Minibinder design against a Marinobacter nuclear transport factor 2 family protein

The target was a nuclear transport factor 2 family protein from an unclassified Marinobacter.

Target sequence: MTVHSFNGHDATTNQQLSLLQEFMNLFNTIQAKRIGPLDAVYHPDVKFQDPFVTIQTRPELARYLEAAYHNVLSCRFQFGDPVLSGNAAYLPWLMTVCHKRLRGGDPIVVEGVSYLRDCDGRIIWHRDYFDAGQLVYENIPVLGAVVRWLRRHAG

Starting binder sequence: DSFMAFFFRELKALAKIALPKADDDPELKKLLKQAIDVIENGGDEDEAMEIAEKLLKAFEEREKEAQ

The predicted pose of the binder on its target:
């Protein structure tokens, strides 16, 4: 993560960067459906959203993430440089995931961005943007097959 | 898992679109109906994956014939 400043970072920016590091560490230490403690990273009242769902509160987010990683054999994130604006951060990433229901567990690469806002040193808003359609349609062959059949029977 | 729920929702939607176009293909029509039924009536993930695999094979066979 590279951030450049003529005068260095103020205390607020340094706290935000430290929070982002904890966020990145949390998601790169998830293994075998185990999610580390969220209370160091997430505000109790966090709202989370991805292309599939919207989740309210830290306990519900913990349950959602545990369920989401149920079929995951391995998952690694390569995080890019964040863009910071006020209490918000845009954190790009490349996720490499092996999912037992996808491509026989072969690695799948997903590009995305996390939009994060912090409050009291913890994330209170988290939205993931990625192409869910591309993820599903490119990696589950039956969906492509139906679409190609429909295109041949267009009418 | 929300990914699997999304996948089954998309498969059901596509199957419902395909169903009326398969009137001249009784075998495919039967598989499409089975997929919709399993997904709508709460069949477990394994049952839904089994019918999805049968559909894939059926579509692949027809794709080869069309080439």
């Amino acid at each position: 993560m590279t951030v450049h400043s003529f005068n260095g970072h103020d205390a607020t920016t340094n706290q935000q960067l430290s929070l982002l590091q904890e966020f990145m560490n949390l998601f790169n230490t998830i293994q075998a459906k185990r999610i580390g403690p969220l209370d160091a990273v997430y505000h109790p009242d966090v709202k989370f959203q991805d292309p599939f769902v919207t989740i309210q509160t830290r306990p519900e987010l913990a349950r959602y993430l545990e369920a989401a990683y149920h079929n995951v054999l391995s998952c690694r994130f390569q995080f890019g440089d964040p863009v910071l604006s006020g209490n918000a951060a845009y954190l790009p990433w490349l996720m490499t995931v092996c999912h037992k229901r996808l491509r026989g567990g072969d690695p799948i690469v997903v590009e995305g961005v996390s939009y994060l806002r912090d409050c009291d040193g913890r994330i209170i808003w988290h939205r993931d943007y990625f192409d869910a359609g591309q993820l599903v349609y490119e990696n589950i062959p039956v969906l492509g097959a139906v679409v190609r059949w429909l295109r041949r029977h267009a009418g | 898992d929300s990914f699997m729920a999304f996948f089954f929702r998309e498969l059901k939607a596509l199957a419902k679109i395909a169903l009326p176009k398969a009137d001249d293909d009784p075998e495919l029509k039967k598989l499409l109906k089975q997929a919709i039924d399993v997904i709508e009536n709460g069949g477990d993930e394994d049952e839904a994956m089994e019918i999805a695999e049968k559909l894939l094979k059926a579509f692949e066979e027809r794709e080869k014939e069309a080439q």

All structures and changes in binding were computed, and none was measured.

Step 1. Following Ala22 to Phe and Arg62 to Glu, the complex showed greatly impaired predicted binding. Binder loop residue Ala22 had rested against target Trp149, while Arg62 in helix 3 had only grazed Trp149 and Arg152. The variant could not be placed reliably, so crowding by the new ring and the charge reversal were both only possible causes. The starting design remained the baseline.

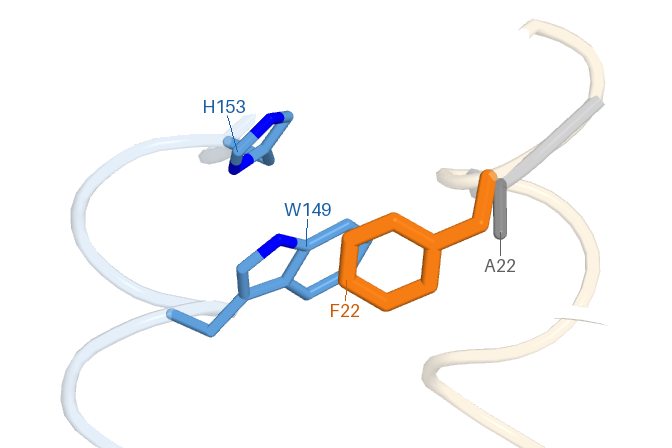
Ala22 to Phe, laid onto the baseline's pose near target Trp149 and His153, with the old side chain gray, the new one orange and target residues blue. Only one of the repeated predictions is pictured each time, with dashes for its possible hydrogen bonds; a bond that most other predictions lack is treated as absent in the text.

Step 2. What Phe3 to Val and Phe6 to Tyr produced was tighter predicted binding. In binder helix 1, the smaller Val3 kept target Phe52 and Leu102 but gave up His99, Leu135, Val136 and Ile140. Tyr6 retained Phe52 and Val136 and added Gly133, while binder Leu14 lost target Leu143. Valine may have fitted more comfortably, or tyrosine may have filled space beside the glycine, but their effects were not separated. Both replacements entered the baseline.

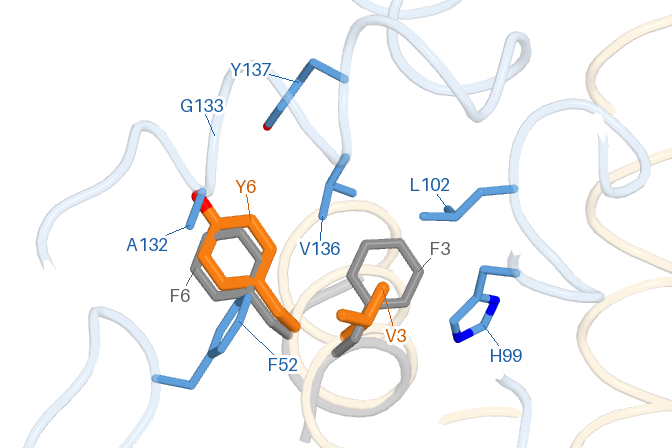
Phe3 to Val and Phe6 to Tyr, with target Phe52, His99, Leu102, Gly133 and Val136.

Step 3. Per the model, Leu14 to Tyr and Asp46 to Glu probably impaired recognition of the target. Tyr14 in helix 1 kept leucine's contacts with target Tyr137, Val146 and Val147 and reached Leu150, and Glu46 in helix 3 preserved the salt bridge to target Arg101. These contacts did not explain the decline, although a bulky, hydroxyl-bearing ring may have suited the hydrophobic patch poorly. Neither replacement was kept.

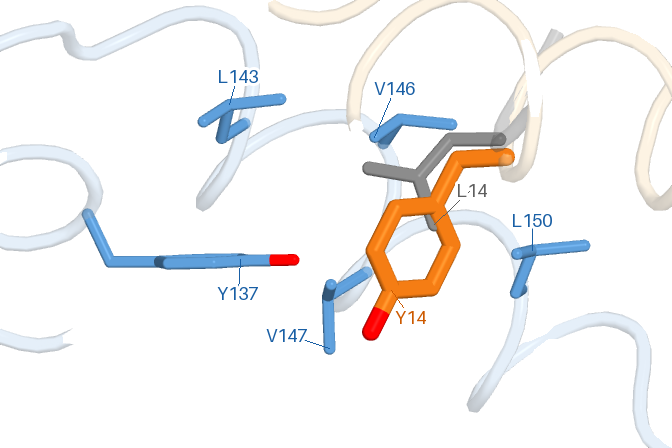
Leu14 to Tyr among target Tyr137, Leu143, Val146, Val147 and Leu150.

Step 4. Glu45 to Thr and Ala66 to Thr left the design a weaker binder in the prediction. In helix 3, Glu45 had lain against target Arg101 and formed a salt bridge with it, whereas the short, neutral threonine hardly reached it. Thr66 only brushed target Arg152, and binder Glu63 also lost that contact. The missing charge pair was a plausible cause, though untested alone. The baseline stood.

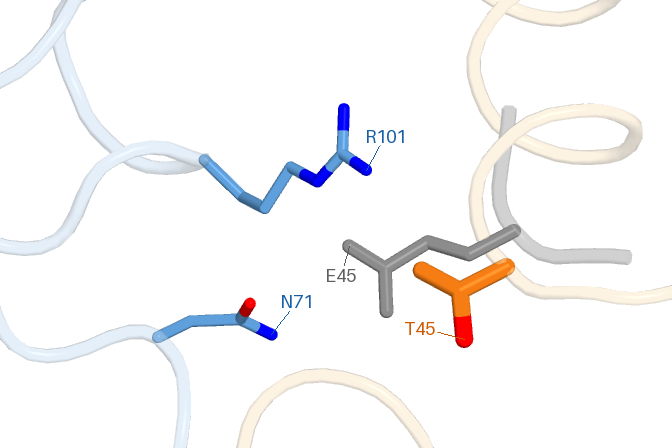
Glu45 to Thr beside target Asn71 and Arg101.

Step 5. Following Ser2 to Pro, the complex showed improved predicted binding. At the start of binder helix 1, serine had touched target Phe52 and Tyr64 and hydrogen-bonded to the latter. Proline gave up that bond, kept both aromatic neighbours and added Ala68. Its nonpolar ring probably suited this surface, and proline is often well accommodated in a helix's first turn. Pro2 joined the baseline.

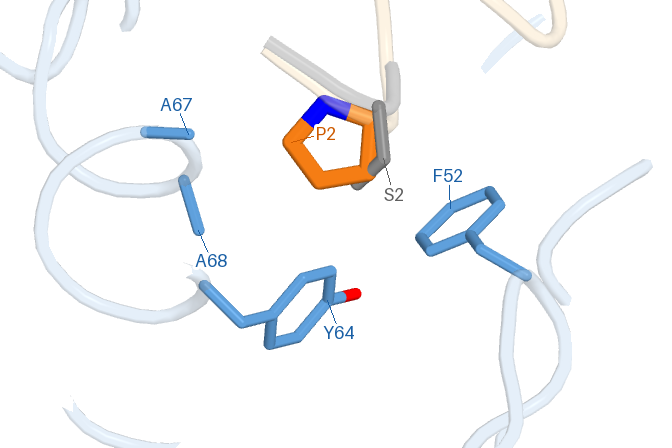
Ser2 to Pro with target Phe52, Tyr64, Ala67 and Ala68.

Step 6. What Ile17 to Gln and Lys21 to Leu produced was essentially unaltered predicted binding. In helix 1, Gln17 still met target Leu150, while Leu21 kept Trp149 and traded Leu150 for Ala154. Binder Leu14 regained target Leu143. Lysine's long carbon chain may already have supplied much of the packing leucine offered. The pair was not adopted.

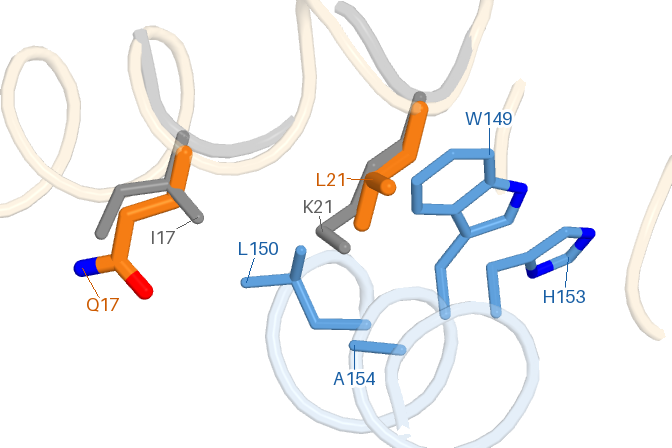
Lys21 to Leu and Ile17 to Gln near target Trp149, Leu150, His153 and Ala154.

Step 7. Per the model, Phe59 to Gly and Lys64 to Arg probably impaired recognition severely. In helix 3, Phe59 had covered target Ala145, Val146 and Trp149, whereas Lys64 had made no lasting contact. No dependable arrangement of the complex emerged. Glycine was the likelier cause, since it removed a large hydrophobic side chain and tends to destabilize helices. Both replacements were discarded.

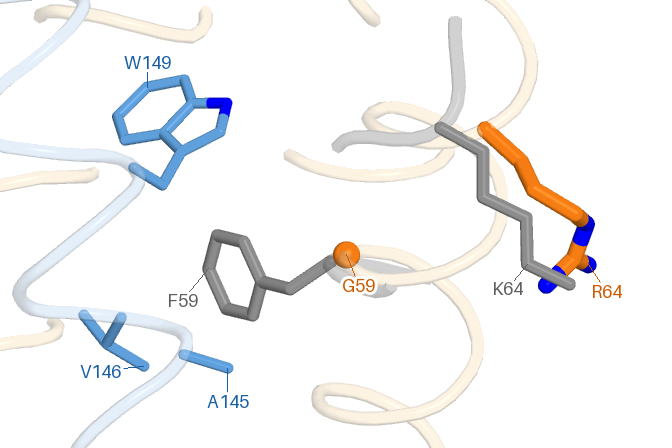
Phe59 to Gly and Lys64 to Arg, laid onto the baseline's pose, with target Ala145, Val146 and Trp149.

Step 8. Leu14 to Trp and Met49 to Asp left the design a weaker predicted binder. Trp14 exchanged packing against target Tyr137 for a hydrogen bond, kept Val146 and Val147 and reached Leu150. Asp49 in helix 3 added a salt bridge to target Arg101, though binder Glu45 stopped packing there. An oversized ring or crowded negative charges may have outweighed the new bonds. The baseline was retained.

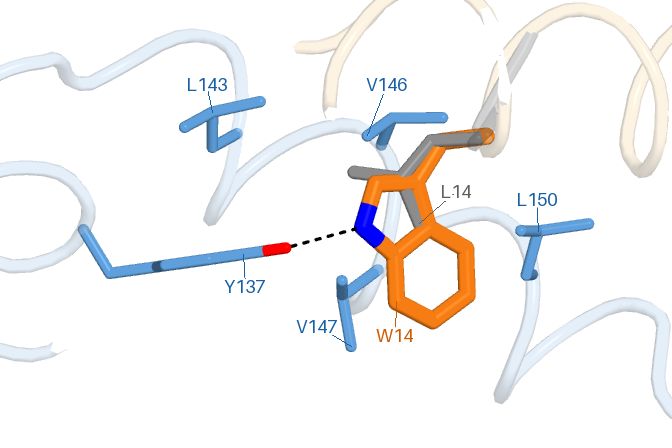
Leu14 to Trp among target Tyr137, Leu143, Val146, Val147 and Leu150.

Step 9. Following Leu56 to His, the complex showed about the same predicted binding. The histidine in helix 3 lay against target Pro141 and Val142 as leucine had, suggesting that this site tolerated a more polar side chain of similar bulk. Leu56 stayed.

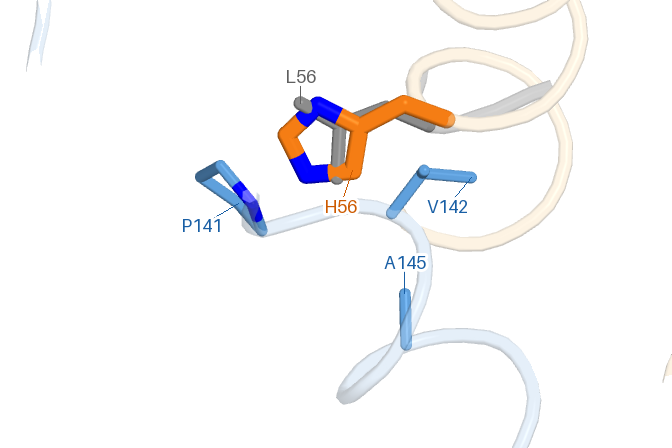
Leu56 to His beside target Pro141, Val142 and Ala145.

Step 10. What Pro20 to Ala produced was no clear change in predicted binding. Neither residue engaged the target consistently from this helix 1 position, and neighbouring Lys21 lost target Leu150 at no evident cost. The replacement was not carried forward.

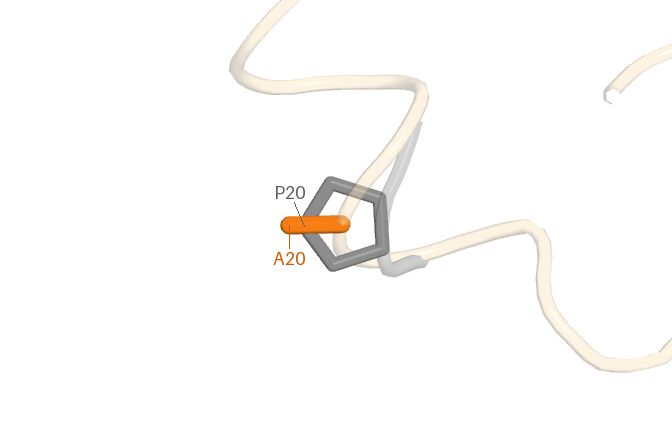
Pro20 to Ala, with no target residue close enough to be drawn.

Step 11. Per the model, Leu14 to Gln and Glu45 to Lys probably impaired recognition of the target. Gln14 hydrogen-bonded to target Tyr137 but lost Val147. Lys45 gave up glutamate's salt bridge to target Arg101 and its baseline hydrogen bond to Asn71, and binder Asp46 and Met49 also lost Arg101. Charge repulsion and a polar amide on a hydrophobic patch could each have contributed. The baseline was unchanged.

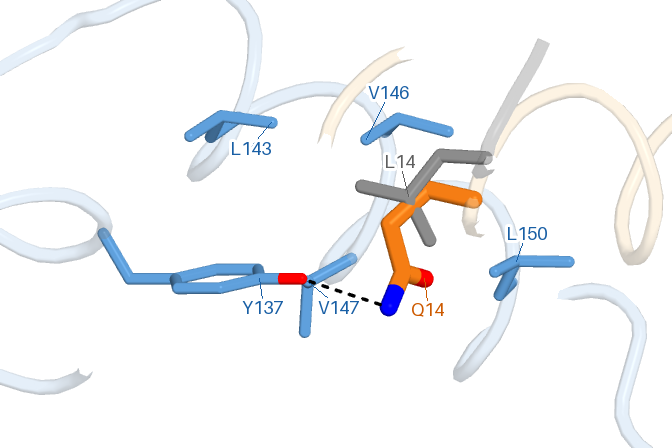
Leu14 to Gln among target Tyr137, Leu143, Val146, Val147 and Leu150.

Step 12. Ala66 to Ser left the design an equally good binder by prediction. Near the end of helix 3, serine only skimmed target Arg152, which alanine had packed against. That contact therefore seemed dispensable, pointing tentatively to position 45 as the larger problem in step 4. Ala66 was retained.

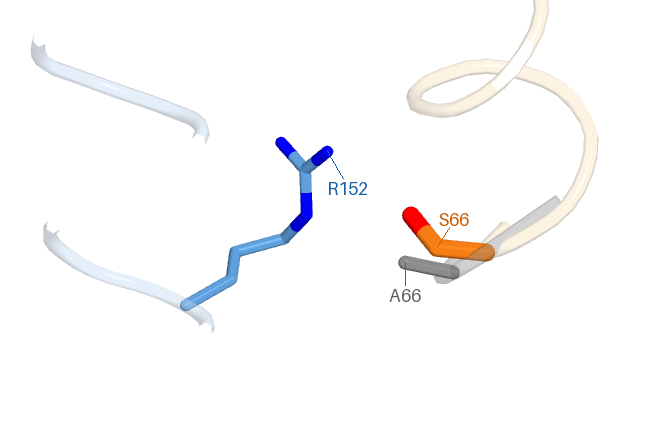
Ala66 to Ser next to target Arg152.

Step 13. Following Pro2 to Ile and Leu11 to Ile, the complex showed sharply impaired predicted binding. Ile2 kept target Phe52 and Tyr64 but lost Ala68, and binder Tyr6 lost target Gly133. Ile11, also in helix 1, met target Val142 and Leu143 as leucine had. These modest differences did not account for so large a drop, although branching close to the backbone may have disturbed the helix's fit. Neither replacement was kept.

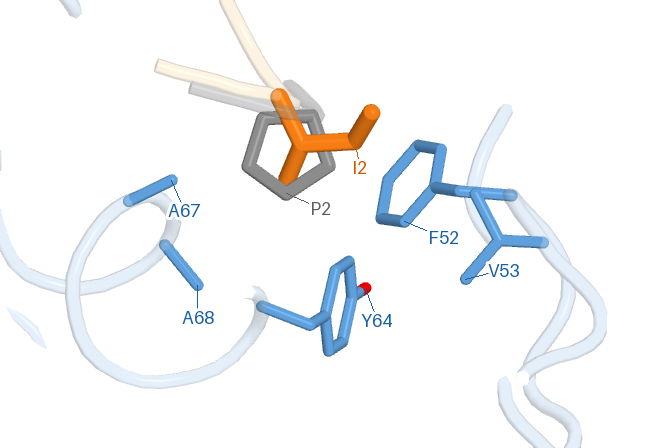
Pro2 to Ile with target Phe52, Val53, Tyr64, Ala67 and Ala68.

Step 14. What Phe7 to Leu and Leu55 to Tyr produced was much weaker predicted binding. Phe7 in helix 1 had spanned target Val136, Ile140, Val142 and Leu143, of which leucine kept only Ile140 and Leu143. Tyr55 in helix 3 firmed up a marginal contact with Val142. Binder Val3 traded target Phe52 for His99, while Met4 lost His99 and Tyr6 lost Gly133. An underfilled site or the larger Tyr55 may have shifted helix 1. The baseline held.

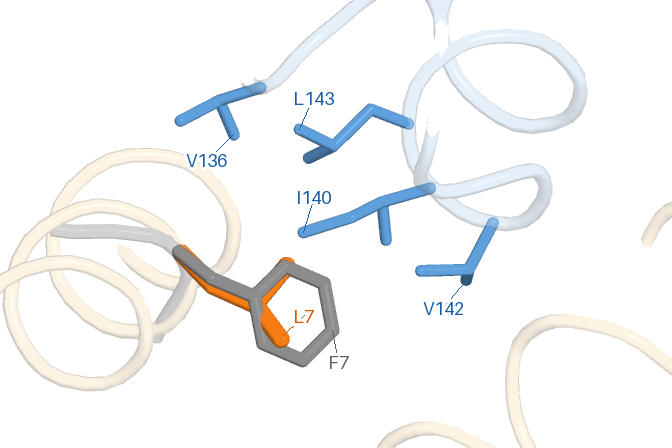
Phe7 to Leu among target Val136, Ile140, Val142 and Leu143.

Step 15. Per the model, Ile17 to Gln alone probably left recognition of the target intact. Glutamine maintained the contact with target Leu150, binder Leu14 regained target Leu143, and binder Lys21 hydrogen-bonded to the backbone of target His153. Together with step 6, this suggested that position 17 did not need a strictly nonpolar residue. Ile17 stayed.

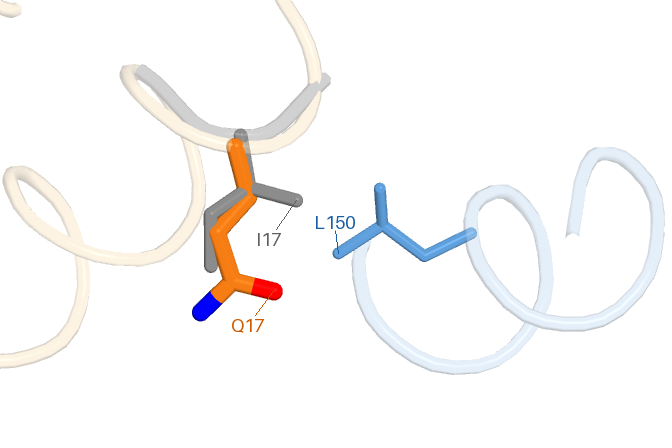
Ile17 to Gln beside target Leu150.

Step 16. Lys30 to Ser left the design a comparable binder in the prediction. Neither side chain made a persistent target contact from helix 2, consistent with the lack of effect. The replacement was not adopted.

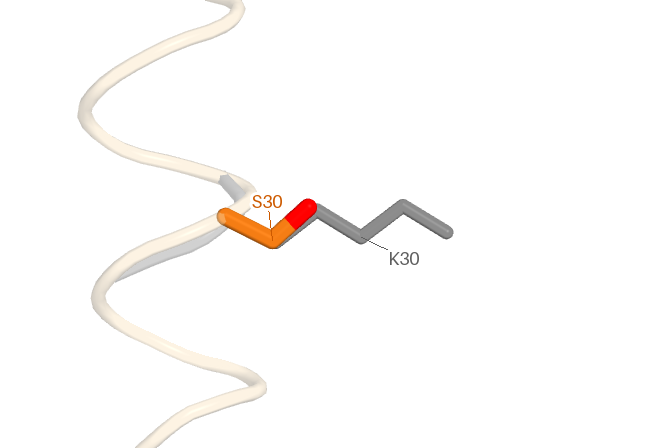
Lys30 to Ser, with no target residue near enough to be shown.

The best design was the baseline from step 5, carrying Ser2 to Pro, Phe3 to Val and Phe6 to Tyr. It was predicted to bind far better than the starting design, with a confidently modelled interface.

Final binder sequence: DPVMAYFFRELKALAKIALPKADDDPELKKLLKQAIDVIENGGDEDEAMEIAEKLLKAFEEREKEAQ

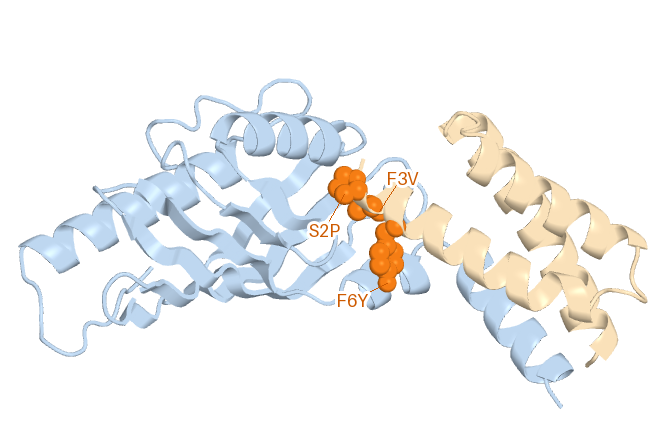
The final complex, with the target pale blue, the binder pale orange and the side chains that differ from the start as orange spheres.

Overall, the predictions favored close hydrophobic packing along binder helix 1, supported by helix 3. Proline at position 2 suited target Phe52, Tyr64 and Ala68, and a small Val3 paired with an aromatic Tyr6 suited the surface around target Phe52, Leu102 and Val136. Binder Phe7, Leu11, Leu14 and Phe59 covered the target's nonpolar stretch from Val136 to Trp149. The results favored keeping rings at 7 and 59, leucine at 11 and 14, and a small residue at 22, although these positions were changed only in pairs. Acidic side chains at binder positions 45 and 46 complemented target Arg101.

Binder positions 17, 20, 21, 30, 56 and 66 tolerated the replacements tried, without predicted gain. The predictions argued against larger or more polar residues at 14, removing the negative charge at 45, and stripping bulk from the hydrophobic interface at 7 or 59. Extra hydrogen bonds or salt bridges did not by themselves ensure better predicted binding.